# Engineering an antibody Fv against a Serratia Lar protein

The starting design is an antibody Fv that sits against the strands and neighbouring loops of its target, a Lar family restriction alleviation protein from Serratia. All structures and binding outcomes here are computed rather than measured.

Target sequence: MATELRPCRVCRRNDELLIIKTAAYVTVFCDRCGSSLSNTGIKPATKEEAIAAWNKLTRDEPREDA

Starting design: VH: QVQLQESGPGLVKPSETLSLTCTVSGGLILSPLFSWGWIRQPPGKGLEWIGSIDHGGGTNYNPSLKSRVTISVDTSKNQFSLKMNSMTAADTAVYYCARENNPIERVSKGQWTYFILYWGQGTLVTVSS VL: QSALTQPPSVSGAPGQRVAISCTGSSANIGGGYAAHWYQQLPRTAPKLLIYGNDERPSGVPDRFSGSQSGTSASLVITGLQPEDEADYFCQSYDNSLNAAVFGTGTKVTVL

Here is the predicted structure of the unmutated complex.
Amino acid sequence: MATELRPCRVCRRNDELLIIKTAAYVTVFCDRCGSSLSNTGIKPATKEEAIAAWNKLTRDEPREDA
Amino acid sequence: QVQLQESGPGLVKPSETLSLTCTVSGGLILSPLFSWGWIRQPPGKGLEWIGSIDHGGGTNYNPSLKSRVTISVDTSKNQFSLKMNSMTAADTAVYYCARENNPIERVSKGQWTYFILYWGQGTLVTVSS
Amino acid sequence: QSALTQPPSVSGAPGQRVAISCTGSSANIGGGYAAHWYQQLPRTAPKLLIYGNDERPSGVPDRFSGSQSGTSASLVITGLQPEDEADYFCQSYDNSLNAAVFGTGTKVTVL
Repeated sequence: MATELRPCRVCRRNDELLIIKTAAYVTVFCDRCGSSLSNTGIKPATKEEAIAAWNKLTRDEPREDA
Repeated sequence: QVQLQESGPGLVKPSETLSLTCTVSGGLILSPLFSWGWIRQPPGKGLEWIGSIDHGGGTNYNPSLKSRVTISVDTSKNQFSLKMNSMTAADTAVYYCARENNPIERVSKGQWTYFILYWGQGTLVTVSS
Repeated sequence: QSALTQPPSVSGAPGQRVAISCTGSSANIGGGYAAHWYQQLPRTAPKLLIYGNDERPSGVPDRFSGSQSGTSASLVITGLQPEDEADYFCQSYDNSLNAAVFGTGTKVTVL
């Protein structure tokens, strides 16, 4: 199963998501509203780990209808 | 509005250590979007990327220079620095500091970008006895 | 694969077209890492000219264009002007080195 990024938890869009590779870690950033995985203190080592961590944040919230 | 200014000695003796500082104004060294880097250019020659430091202190170095280069950041002064050991005449160059846009994949396009929009004015460092 | 290869020089008369090649590898340009281009006028810092293979920053004339195919990129200058006489560098990210890599540089001479 291909893992896709879930929509941003704040703006509910997925068309401006960035994957950012720093020297130390990979993170996900919403270019529309500035929400970022790095604000949570999680420092994934890979793109795949960053996607999984981002998607887990959405899974832990109550589901909302669009 | 981001401005970068190099400072340090213009003359270094062979075998000594170069120490340069870049002062950042108009922005803070805190965003995951950017790294802070050093690039050099020997007179009449091409550009050579030396290395960079991210907002959390993680570093990447040009493999050919890694053994003698250290880049550091002082967030309280909004500065980052280059140390290069064991200088020789071959290290004579203009040294630029820069704000680099970290490798970024815009997911909708599947393309990675990593470029430099803001450069310092450069400072000539001459290695001479 | 530590540098991108460019021709050392190209030349053209005013109004002519010149093209500059930038040859990389599957670790950089060919691996989805976009090519970027810088213009360096004499005694000045490089200036970003093209990013993301083909995008122009605000203020760059449309006579400058970029493209990418395979492991190579190209900068084209049409309507060559005397002020275009400068050094041009391509740049990408090399995933195998975890590093920025610059091209060898091309001097454009306006005849």

Binder residues are marked heavy or light, and numbering is sequential along each chain rather than by an antibody scheme.

CDR-H3 runs along a target strand, with heavy P103, E105 and V107 forming backbone hydrogen bonds to target K21, I19 and L17, respectively. Heavy N102, I104, V107 and W112 cover nearby hydrophobic side chains. Salt bridges join heavy E105 to target K47, and heavy R106 to target E16 and D31.

In CDR-H1, heavy L33 rests on target I20 and F29. CDR-H2 meets the target loop from T22 to Y25, and light Y93 hydrogen-bonds to target K21. Each mutant is made from, and compared with, the best design so far, called the working design.

## Heavy E105→D

Should heavy E105→D be made, recognition of the target is predicted to continue essentially unaltered. The CDR-H3 glutamate pairs with the backbone of target I19 and forms a salt bridge with target K47. Aspartate keeps the charge on a shorter side chain, which may suffice, although the mutant cannot be placed reliably enough to tell whether the bridge survives. The working design keeps glutamate.

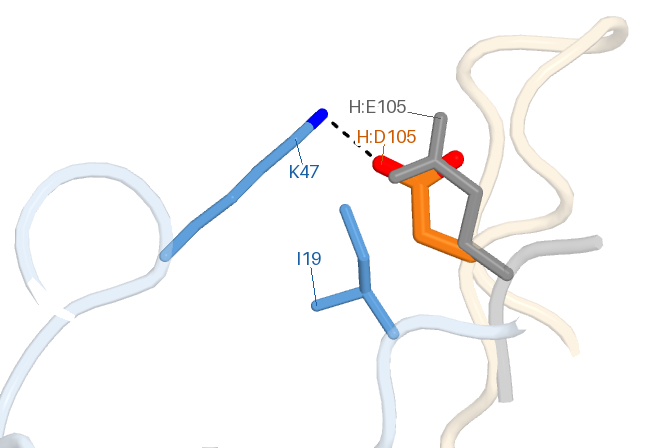
Heavy E105→D beside target I19 and K47, with the old side chain gray, the new one orange and target residues blue. Dashes in these pictures mark polar contacts in a single prediction; the description keeps to bonds found in a majority of the models.

## Heavy T59→V

As long as heavy T59→V is included, the binder is expected to track the working design closely. This CDR-H2 threonine only grazes target A23, and the similarly shaped valine does the same. The hydroxyl apparently contributes little at this edge of the interface, and the mutation is not kept.

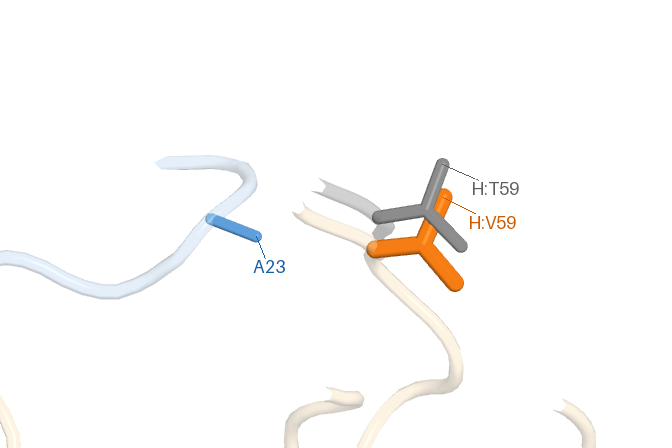
Heavy T59→V beside target A23.

## Heavy G58→S

The heavy G58→S mutant comes out about level in predicted affinity. Where the CDR-H2 glycine brushes target A23, serine packs against target A23 and A24, and heavy P103 gains packing against target K21. Added contact does not always bring a benefit, and the working design is unchanged.

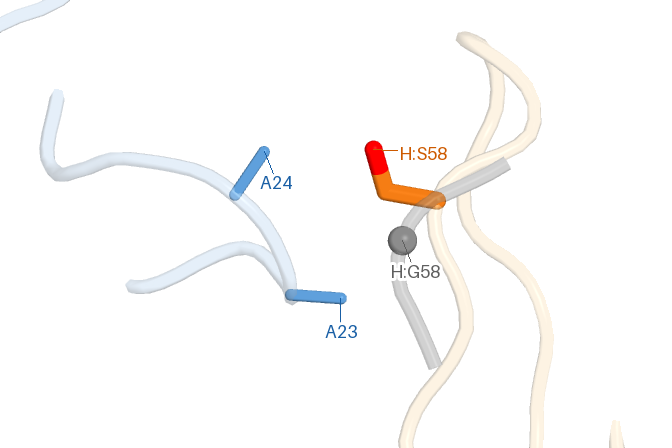
Heavy G58→S beside target A23 and A24.

## Heavy N102→Y/R106→V

The heavy N102→Y/R106→V mutant is predicted to associate less readily than the working design. In the original CDR-H3, heavy N102 lies against target I20, while heavy R106 bridges to target E16 and D31 and rests on target L18. Tyrosine adds bulk, and valine gives up both charge and reach. The mutant's placement is uncertain, and either mutation could be responsible. Neither is kept.

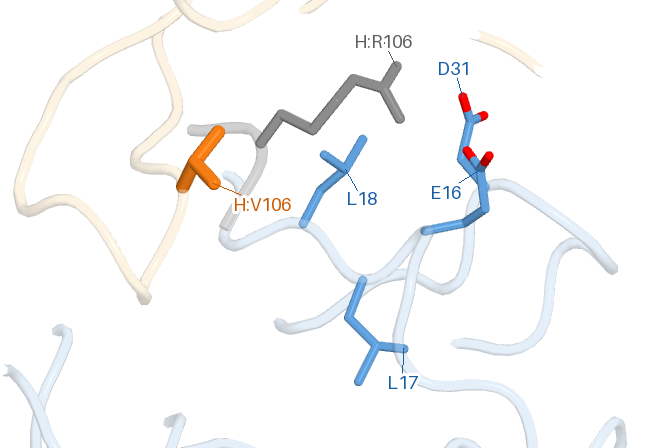
Heavy R106→V beside target E16, L17, L18 and D31.

## Heavy I104→E/E105→T

With heavy I104→E/E105→T applied, predicted binding is reduced. Glutamate puts a charge where the CDR-H3 isoleucine covers hydrophobic target L18 and I20, and threonine removes the charge that pairs with target K47. Both are plausible costs, but they cannot be separated here, and no dependable structure shows the new contacts. The pair is set aside.

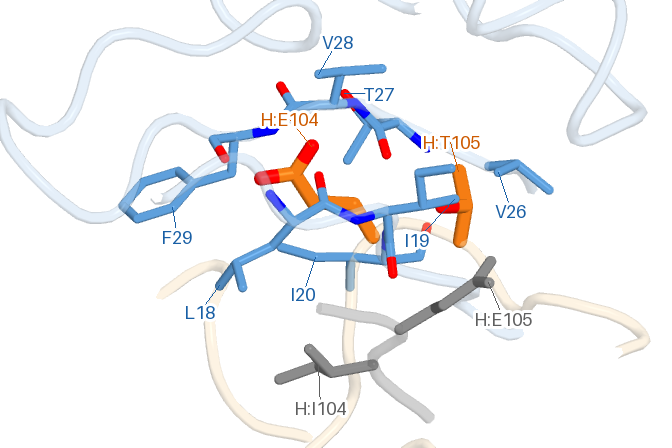
Heavy I104→E/E105→T laid onto the working design's pose, with target L18, I19, I20, V26, T27, V28 and F29.

## Heavy R106→Y

The predicted outcome of heavy R106→Y is a loss of binding strength. Arginine suits this site because its aliphatic stem can lie on target L18 while its positive tip meets acidic target E16 and D31. Tyrosine could offer packing but cannot form salt bridges, which may explain the result, though its position is unresolved. Arginine stays.

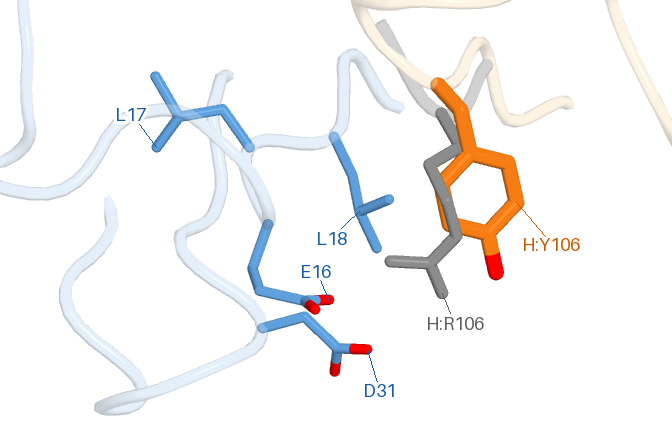
Heavy R106→Y beside target E16, L17, L18 and D31.

## Heavy R106→S

Should heavy R106→S be made, recognition of the target is expected to deteriorate. Serine is polar but short and neutral, a poor substitute opposite target E16 and D31, and again no reliable bound arrangement emerges. Since small and large neutral residues both fall short, the missing charge is the likeliest shared cause. The mutation is dropped.

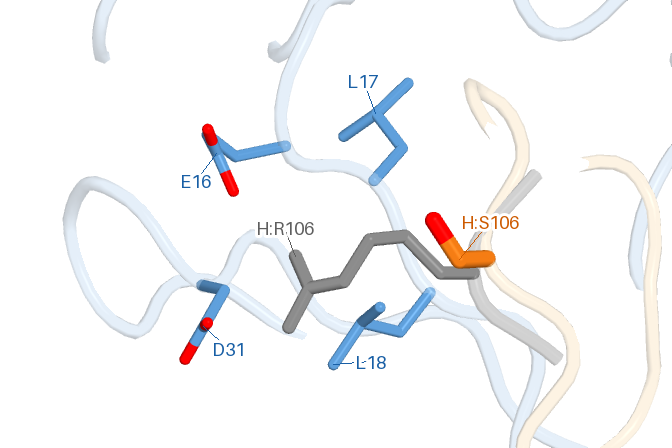
Heavy R106→S beside target E16, L17, L18 and D31.

## Heavy H55→D

As long as heavy H55→D is included, the binder is predicted to outbind the working design. The CDR-H2 histidine hydrogen-bonds to target Y25, and so does aspartate, so the contacts alone do not explain the gain. One possibility is that a compact carboxylate makes a better partner for the tyrosine hydroxyl. Heavy D55 enters the working design.

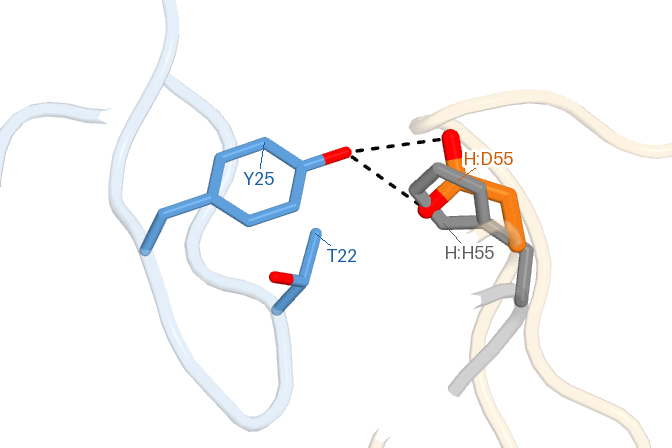
Heavy H55→D beside target T22 and Y25.

## Heavy P32→I

The heavy P32→I mutant shows roughly unchanged predicted affinity. This CDR-H1 proline lies on target T27 and F29, and isoleucine extends the contact to target I20 and Y25. However, heavy L33 loses its packing with target I20, and heavy D54 loses its hydrogen bond and packing with target T22. The gains and losses seem to cancel, and proline is retained.

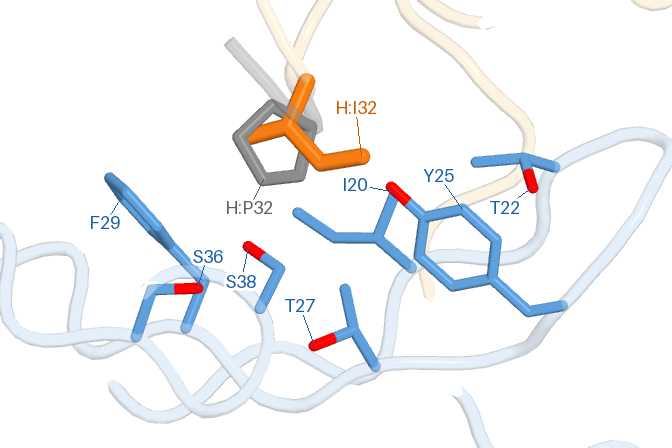
Heavy P32→I beside target I20, T22, Y25, T27, F29, S36 and S38.

## Heavy N102→W

The heavy N102→W mutant is modelled as associating far less readily than the working design. The asparagine now makes only glancing contact with target I20, K21 and T22, but sparse contact need not mean spare room. Tryptophan may crowd the adjacent backbone pairing, although the mutant's structure is too uncertain to show this. The earlier mutant with tyrosine here fits that reading. Asparagine stays.

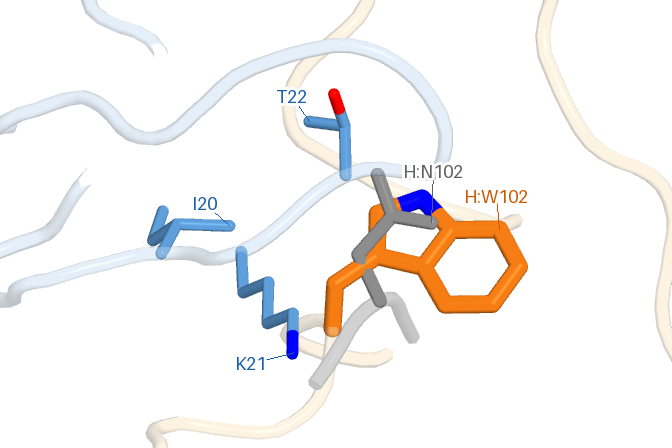
Heavy N102→W beside target I20, K21 and T22.

## Heavy E105→S

With heavy E105→S applied, binding is expected to weaken. Serine could in principle preserve the backbone bond to target I19, but not the salt bridge to target K47, and its actual contacts are uncertain. Aspartate is tolerated here, whereas serine and the threonine-containing mutant both lose ground, suggesting that negative charge matters more than length. Glutamate is kept.

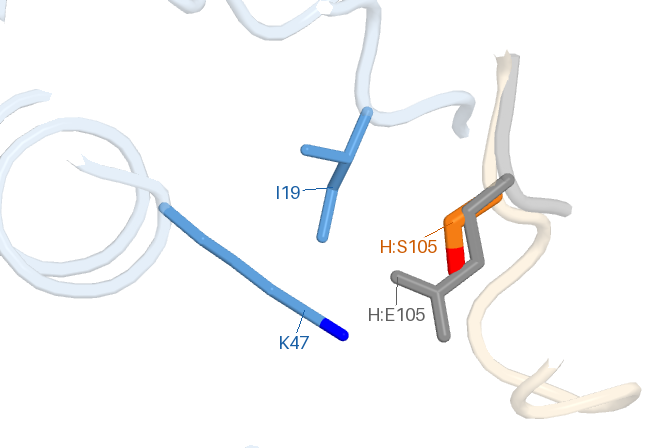
Heavy E105→S beside target I19 and K47.

## Heavy G56→I

The computed outcome of heavy G56→I is a gain in binding. This CDR-H2 glycine has no consistent contact with the target, whereas isoleucine settles against target loop residues A24, Y25 and K43. Packing also appears between heavy D54 and target A23, heavy D55 and target Y25, and heavy N102 and target T22, although heavy P32 loses its packing with target F29.

The branched hydrocarbon probably covers unused surface, since alanine, a tyrosine ring and a lysine stem all offer nonpolar contact. Heavy I56 joins heavy D55 in the working design.

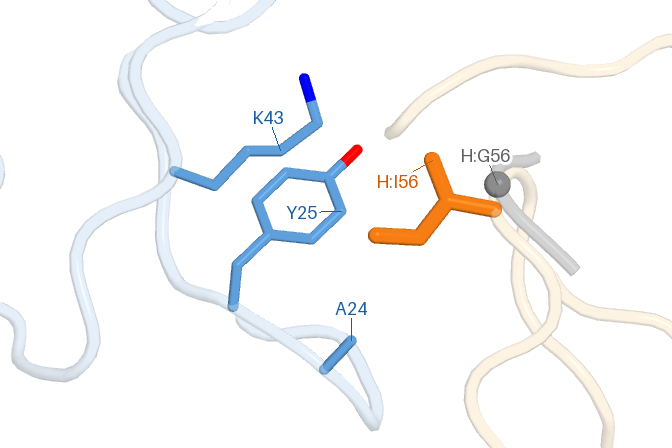
Heavy G56→I beside target A24, Y25 and K43.

## Heavy I56→W/light Y93→D

Should heavy I56→W/light Y93→D be made, recognition is predicted to deteriorate. Tryptophan still meets target Y25 and K43 but gives up target A24. In CDR-L3, the tyrosine by now only skims target K21, and aspartate makes no lasting contact. Light N95 also loses a hydrogen bond to that lysine. A poorer fit of the broad ring, the light-chain change or both could be responsible, and neither mutation is kept.

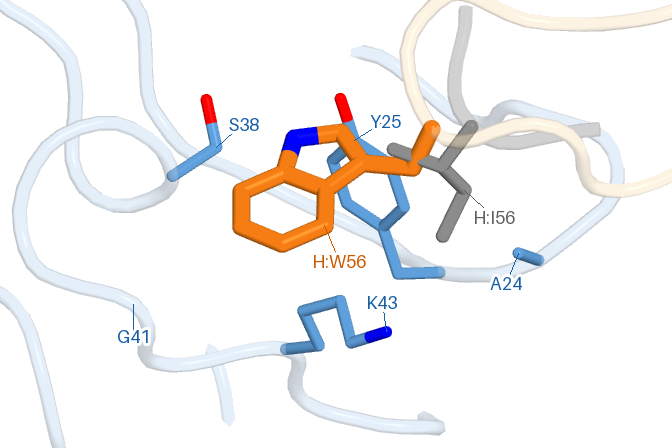
Heavy I56→W beside target A24, Y25, S38, G41 and K43.

## Heavy I56→P

As long as heavy I56→P is included, the binder is expected to underperform the working design by a wide margin. The isoleucine that covers target A24, Y25 and K43 is gone, and the complex can no longer be modelled with confidence. Proline restricts the backbone and lacks an amide hydrogen, so it may distort CDR-H2 as well as sacrifice packing. Isoleucine remains.

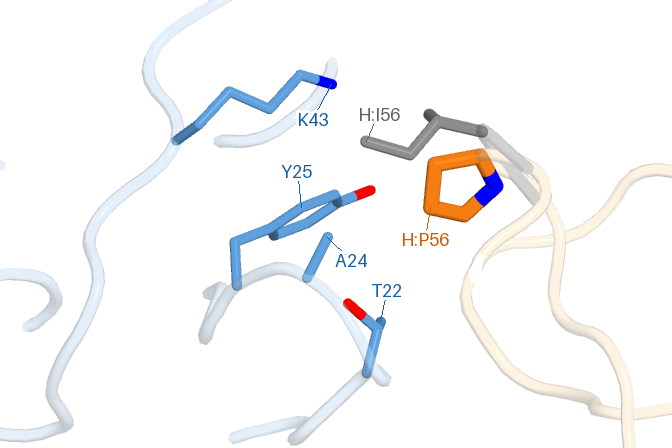
Heavy I56→P beside target T22, A24, Y25 and K43.

## Heavy P103→L/V107→P

The heavy P103→L/V107→P mutant gains predicted affinity. In CDR-H3, leucine preserves the backbone bond and packing with target K21, while the new proline keeps valine's contact with target I19 but not with target L5. Heavy P32 regains target F29, heavy N60 loses its packing with target A23, and light N95 loses its hydrogen bond to target K21.

These contacts do not readily explain the gain. Moving the proline may favor the loop's bound shape, but neither mutation can be credited alone. Both enter the working design.

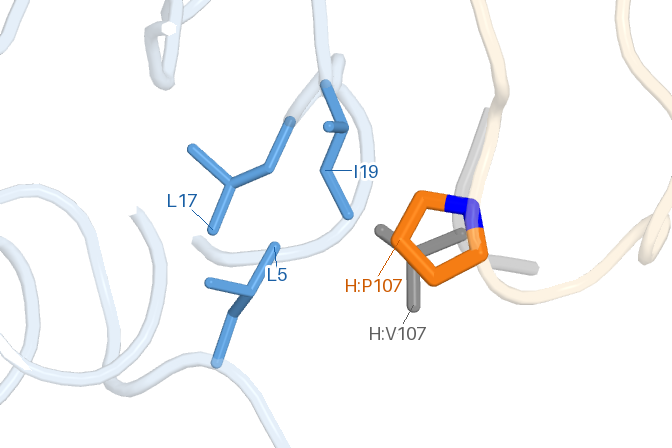
Heavy V107→P beside target L5, L17 and I19.

## Heavy L103→F

The heavy L103→F mutant is predicted to associate less readily than the working design. Phenylalanine retains leucine's backbone bond and packing with target K21, but packing is lost between heavy I104 and target I20, and between heavy P107 and target I19. The ring, bulkier than leucine or proline, may shift the rest of CDR-H3. Leucine is kept.

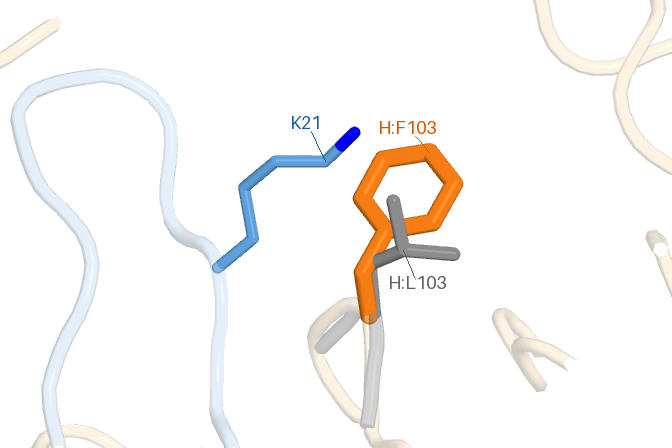
Heavy L103→F beside target K21.

## Heavy H55→D/G56→I/P103→L/V107→P

The best design overall carries heavy H55→D/G56→I/P103→L/V107→P with an unchanged light chain. It is predicted to bind far better than the starting design, and its interface is modelled with confidence.

Final design: VH: QVQLQESGPGLVKPSETLSLTCTVSGGLILSPLFSWGWIRQPPGKGLEWIGSIDDIGGTNYNPSLKSRVTISVDTSKNQFSLKMNSMTAADTAVYYCARENNLIERPSKGQWTYFILYWGQGTLVTVSS VL: QSALTQPPSVSGAPGQRVAISCTGSSANIGGGYAAHWYQQLPRTAPKLLIYGNDERPSGVPDRFSGSQSGTSASLVITGLQPEDEADYFCQSYDNSLNAAVFGTGTKVTVL

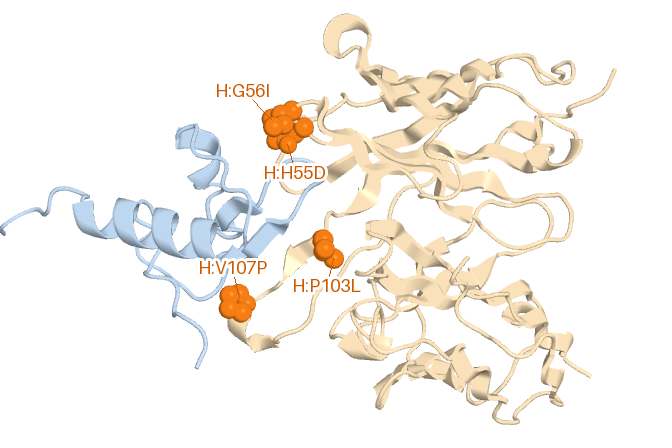
The whole final complex, with the target pale blue, the binder pale orange and side chains that differ from the start as orange spheres.

## What the target wants from a binder

The predictions favor a CDR-H3 that pairs its backbone with target I19 and K21 and covers the strand's hydrophobic side chains through heavy I104, P107 and W112. Complementary charges flank this packing: an acid at heavy 105 for target K47, and arginine at heavy 106 for target E16 and D31. Heavy L103 and P107 are favored as a pair.

At the target loop from T22 to Y25, the predictions favor hydrogen-bonding aspartates at heavy 54 and 55, followed by a branched hydrophobic residue, isoleucine, at heavy 56. Heavy P32 and L33 complete the interface over target I20, T27 and F29.

They argue against neutral residues at heavy 105 or 106, bulky aromatics at heavy 102 or 103, and proline at heavy 56. A charge at heavy 104 and tryptophan at heavy 56 are also suspect, although each appears only alongside another mutation.